# Side-chain edits at a minibinder's interface with arginine decarboxylase

## The starting design

The starting design was an 83-residue minibinder against arginine decarboxylase from Alteromonadaceae. All structures and binding effects described here, however plausible, were computed rather than measured.

Target sequence: MSTTPFHIEPFRNCILVTLRGKWDMSTNIQYLAKLSDCLKTRKGRPFHLFVDMRGWQVPNSDTFNQIKAPIKLDRRSQLSETWLEDDETDVEHIAQKFFKSPQINLGFELERTQNISEFIAHCEEKADKIVIDYVRTWIGT

Starting binder: DDDDYEVLSPFKEKEQEFPDGSTAIVFARKIKDKDGKIKYKAFVLYKEKDDEEFDLSTHIYDANGNEVTVKFKYGNQITVKIQ

Computed backbone of the complex, before any changes:
């Protein structure tokens, strides 16, 4: 039983993203549309992206091979990206695409973490106490 | 965009490369809006030949039989048949 496949929540200078379950292409497109709208509301203000993708299962490459070029997202004001993964997360082929994407040249690296403690530690390097208290509630600490 | 609708069909996908080198990909499904009217919701990806990235846009169309036609620059269009 899956709940909501994704949720995007801006909070102060951060965007908190939850990704869950096994996606198909239509879910991916719906997510990207919502993310694009969220990024536009930033109006160029700097932001950190925190992504909880525990249990997120990306379909095999056949689903994502139908789109031969990346979809435009305005990441020019993105300061960082931090992932919370678990042993059910299957994203290595997406991570490889991320490393080959133009956004990797924006002066930050993808920070991948495999547990809540590591994730919080990385988020603490980026966000203030008010945001971190919120992040702890968001991810269940 | 209003997410308060009833889904009536799976998404149908259609991709078209046009003679000018541009590419469109449309994902469309039949929905019923809050007022009970039948409409089509479409996600439209479009890239010109020299662009590096697809533009993504979302559209709602009034029902016209079992199909939706999306129009692009230079008279290009794509028609998606939805059951």

Binder F11, F27, F43 and L56 covered a target helix from M25 to A33, and binder D3 formed a salt bridge with target K34. Binder I25, L45, K47 and residues 53–56 met the target loop spanning I67 to K72, where binder F54 made backbone hydrogen bonds with target P70 and K72. Each round edited the best design so far, called the baseline.

## The helix face and adjoining loop

In round 1, F27→K + L56→M appeared detrimental to predicted binding. Binder F27, on strand 2, had rested against target M25 and I29, and L56, on strand 4, against target L32, A33 and I71. The variant could not be placed reliably. A charge on this nonpolar patch may have been costly, but the edits were not separated.

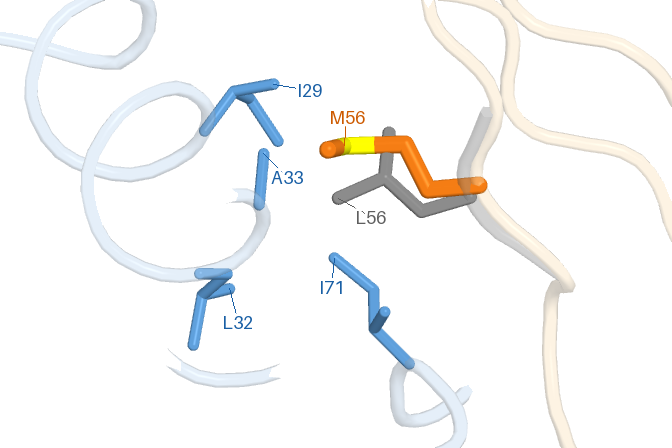
L56→M overlaid on the earlier pose, with the old side chain gray, the new one orange, and target I29, L32, A33 and I71 blue. Here and below, any dashes link polar atoms that lie close in one sampled model; the text goes by what most predictions agree on, which may be fewer bonds.

Against the baseline, E13→W + E53→D + L56→A was predicted to give a poorer binder in round 2. Binder E13, on strand 1, had only grazed target Q66, while loop residue E53 had lain against target P70 and K72. No dependable pose emerged. Shortening residues 53 and 56 plausibly removed packing surface.

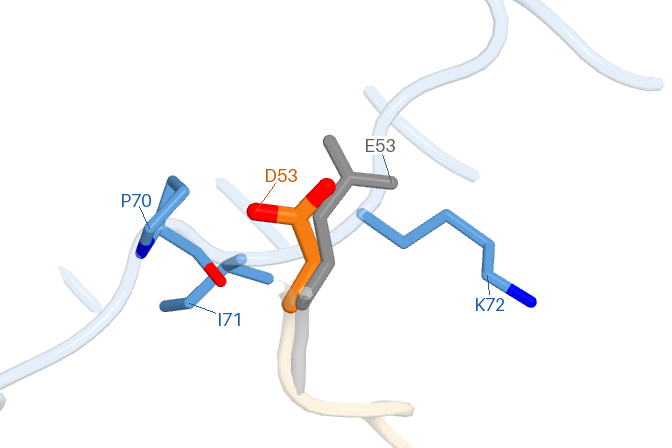
E53→D overlaid on the earlier pose, beside target P70, I71 and K72.

With E53→Q alone, in round 3, the binder was expected to bind less strongly, and its placement became uncertain. Glutamine keeps glutamate's length but lacks its charge, suggesting that attraction to target K72 mattered.

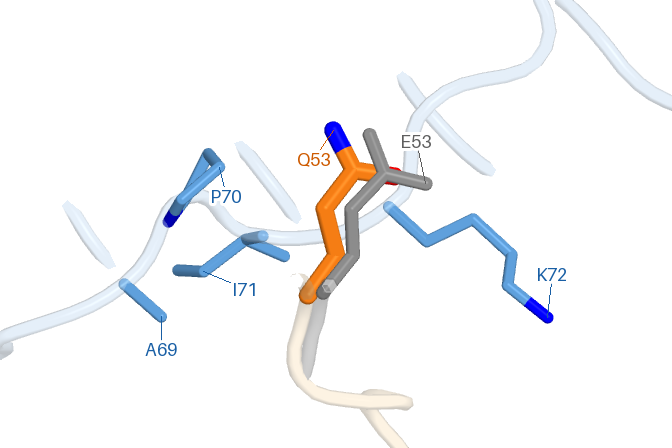
E53→Q overlaid on the earlier pose, beside target A69 to K72.

The prediction for F43→Q + E53→G + F54→V in round 4 was that binding went down. Binder F43, on strand 3, had covered target I29, Q30 and A33, and F54 had contacted target I67, A69 and I71. Removing two rings and a charge could explain the unresolved pose, though no single edit could be blamed. The starting design remained the baseline.

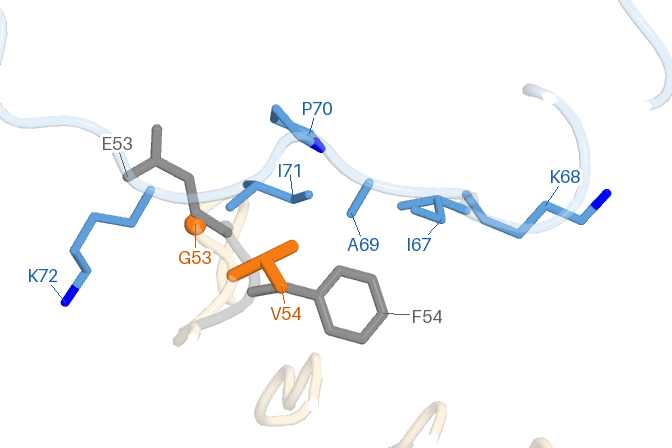
F54→V + E53→G overlaid on the earlier pose, along target I67 to K72.

## The binder's loops

Introduced in round 5, F11→M was a predicted improvement and was carried forward. Methionine touched target S26 and Q30, as phenylalanine had. Elsewhere, binder R29 gained a hydrogen bond to target Q30, and binder L45 and L56 both reached target I29. The slimmer, flexible side chain may have let the sheet settle against the helix.

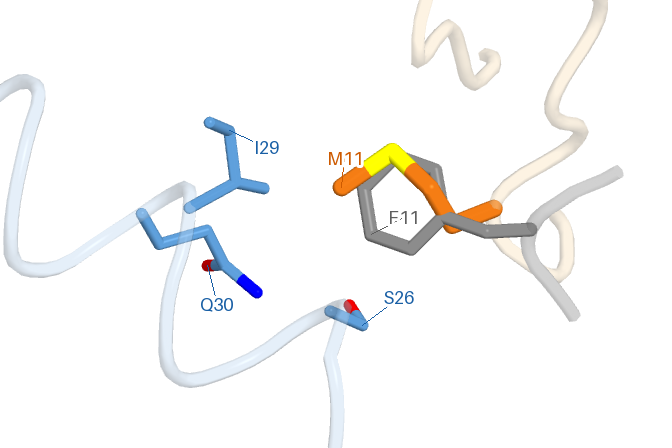
F11→M beside target S26, I29 and Q30.

The computed outlook for N64→D in round 6 was neutral, and the edit was not kept. Neither side chain made lasting contact with the target, so the added charge presumably had no partner.

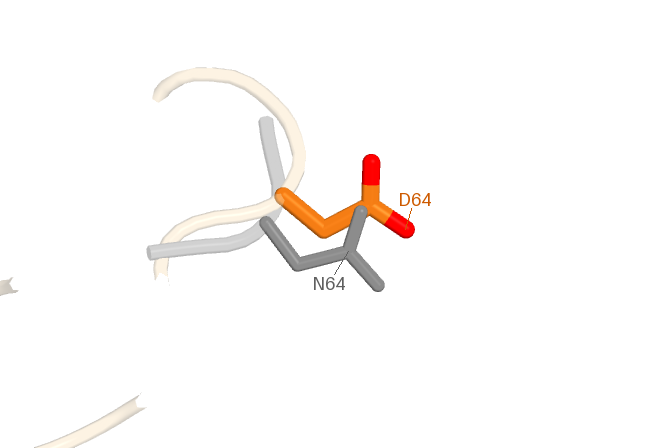
N64→D, with no target residue near enough to draw.

In round 7, E53→W + F54→V appeared highly detrimental to predicted binding. In this baseline, binder E53 touched target P102 as well as P70 and K72. The variant had no trustworthy pose, perhaps because it lacked both the charge beside target K72 and the ring against target I67, A69 and I71.

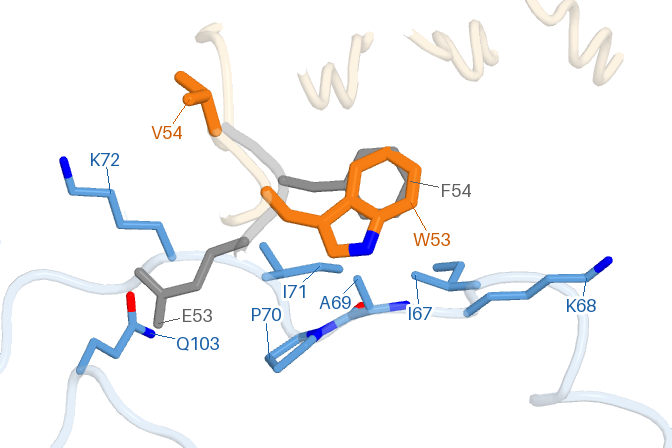
F54→V + E53→W overlaid on the earlier pose, with target I67 to K72 and Q103.

Relative to the baseline, M11→F + T79→I was predicted to leave a poorer binder in round 8. Binder position 79, on strand 6, had no steady contact in either form. Phenylalanine still touched target S26 and Q30, but the neighboring contacts gained in round 5 disappeared, pointing to the reversion as the likelier cause.

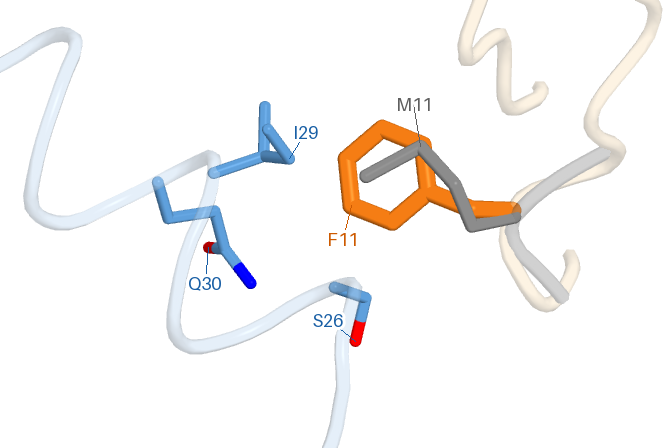
M11→F beside target S26, I29 and Q30.

Edited by E53→T in round 9, the binder was expected to bind far less strongly. No reliable pose showed what became of the contacts with target P70, K72 and P102. Short, branched and neutral, threonine probably supplied neither glutamate's reach nor its attraction to lysine.

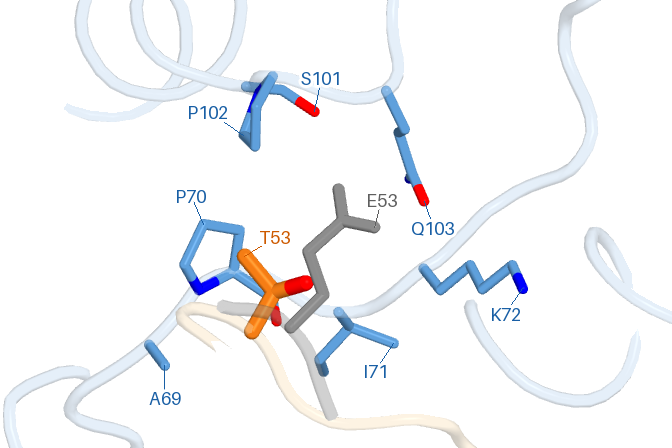
E53→T overlaid on the earlier pose, near target P70, K72 and P102.

## The sheet and its flanks

For L45→M in round 10, computed binding was sharply down. Binder L45, on strand 3, had bridged target I29 in the helix and target I67 and I71 in the loop. The variant's placement was uncertain. Since methionine is also nonpolar, leucine's branched shape may have been what suited this junction.

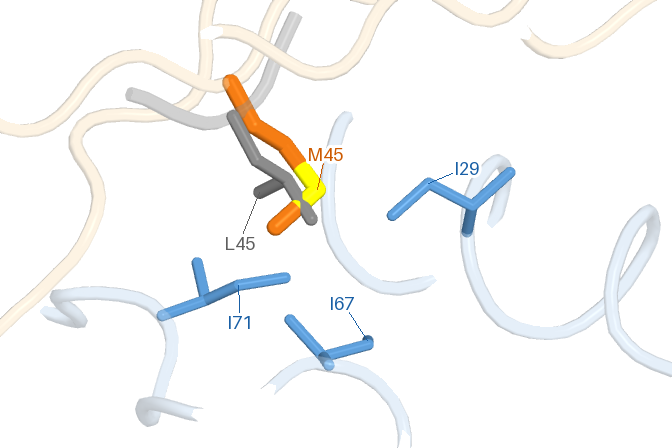
L45→M among target I29, I67 and I71.

Introduced in round 11, F43→Y improved modelled binding and entered the baseline. Tyrosine added a hydroxyl but lay against the same target I29, Q30 and A33, so the contacts did not explain the gain.

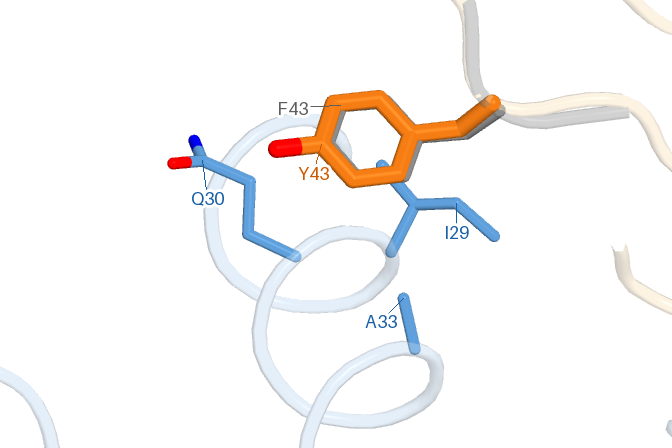
F43→Y beside target I29, Q30 and A33.

The predicted outlook for D1→I + F27→V in round 12 was strongly negative. Binder D1, at the N-terminus, had formed a salt bridge with target K34, and F27 had covered target M25 and I29. The variant found no convincing pose. The missing charge, the smaller side chain at 27, or both could have been responsible.

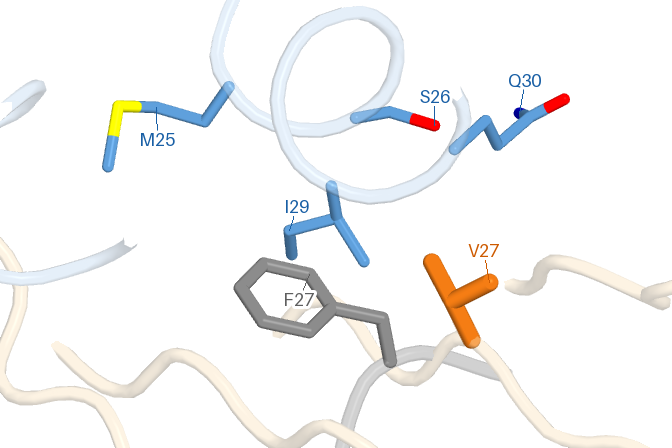
F27→V beside target M25, S26, I29 and Q30.

In round 13, E13→H + Y43→I + F54→Y appeared beneficial to predicted binding, and all three were kept. Where glutamate had only brushed target Q66, histidine hydrogen-bonded to it and touched target M25. Binder I43 and Y54 preserved their predecessors' contacts. Binder D55 regained a salt bridge to target K72 seen in the starting design, while binder L56 lost target I29. Histidine was a plausible contributor, but its effect was not isolated.

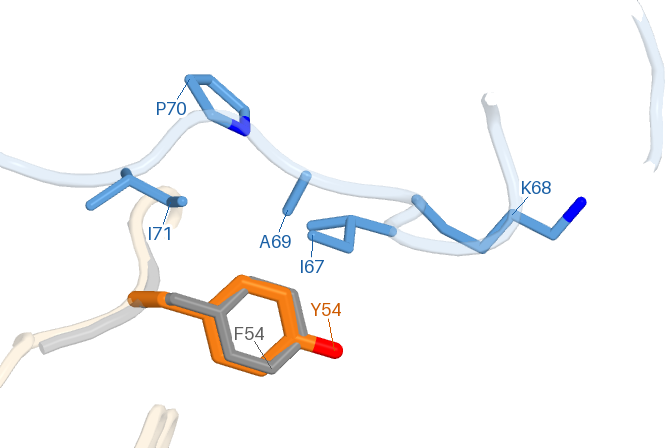
F54→Y along target I67 to I71.

Against that baseline, R29→W + L56→I was predicted to give a better binder in round 14, and both edits were retained. On strand 2, arginine's hydrogen bond to target Q30 gave way to one from tryptophan to target S26, with packing across target S26, I29 and Q30. Binder I56 kept leucine's partners, and M11 shifted from target Q30 toward target M25. The broad indole, with its hydrogen-bond donor, seemed suited to this partly polar surface, although the gain belonged to the pair.

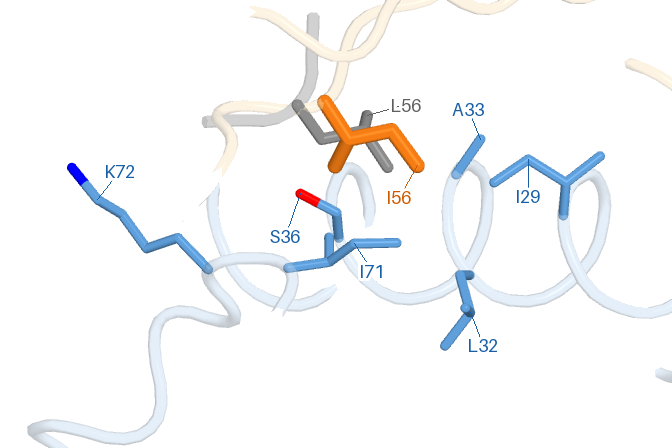
L56→I near target L32, A33 and I71.

## The loop pairing and the N-terminus

With Y54→F in round 15, the binder was expected to bind about as strongly, and Y54 stayed. Both rings met target I67, A69 and I71, and the backbone hydrogen bonds persisted, suggesting that the hydroxyl contributed little.

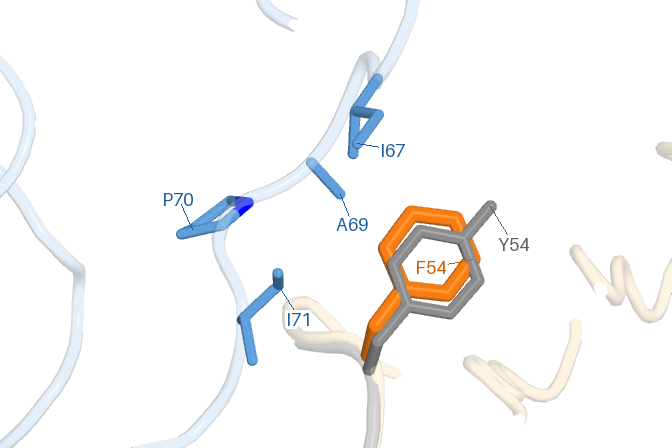
Y54→F beside target I67, A69, P70 and I71.

For D2→Q in round 16, predicted binding was essentially flat, and the edit was not adopted. Aspartate's packing and salt bridge with target K34 were exchanged for a hydrogen bond to target H7, and binder H13 lost its bond to target Q66. These polar contacts were apparently modest or replaceable.

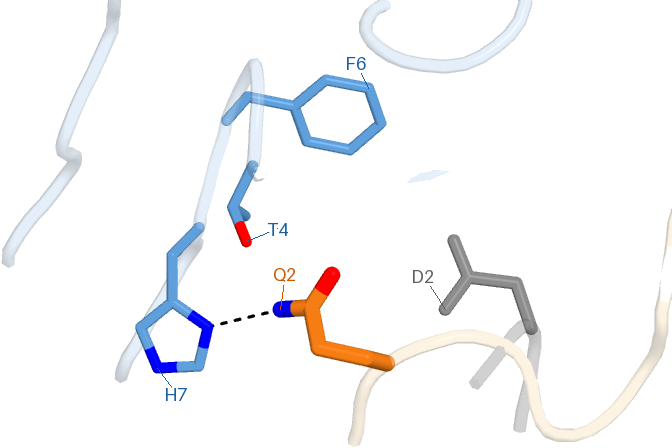
D2→Q, with the old binder overlaid on the new pose, near target T4, F6 and H7.

## What the target favored

The best design came from round 14 and was predicted to bind far better than the start, with a confidently modelled interface. It carried F11→M + E13→H + R29→W + F43→I + F54→Y + L56→I.

Final binder: DDDDYEVLSPMKHKEQEFPDGSTAIVFAWKIKDKDGKIKYKAIVLYKEKDDEEYDISTHIYDANGNEVTVKFKYGNQITVKIQ

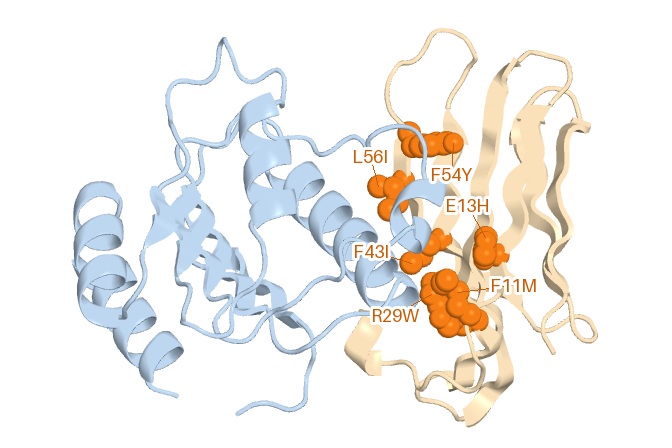
The final complex, with the target pale blue, the binder pale orange and side chains that differ from the start as orange spheres.

The predictions favored a continuous nonpolar surface joining the target helix around I29 and A33 to the target loop at I67 and I71. On the binder, this meant phenylalanine at 27, leucine at 45, leucine or isoleucine at 56, and a hydrophobic residue at 43 that did not have to be aromatic. At the rim they favored methionine at 11 and, as parts of combined edits, histidine at 13 and tryptophan at 29. Along the target loop, they favored glutamate at binder position 53 and either phenylalanine or tyrosine at 54, with its backbone paired to target P70 and K72.

The clearest changes to avoid were replacing binder E53, even with glutamine, and putting methionine at 45. Combinations that placed smaller or polar side chains at 27, 43, 54 or 56, such as lysine, glutamine, valine or alanine, also weakened predicted binding. The edits tried at binder positions 2 and 64 made little difference.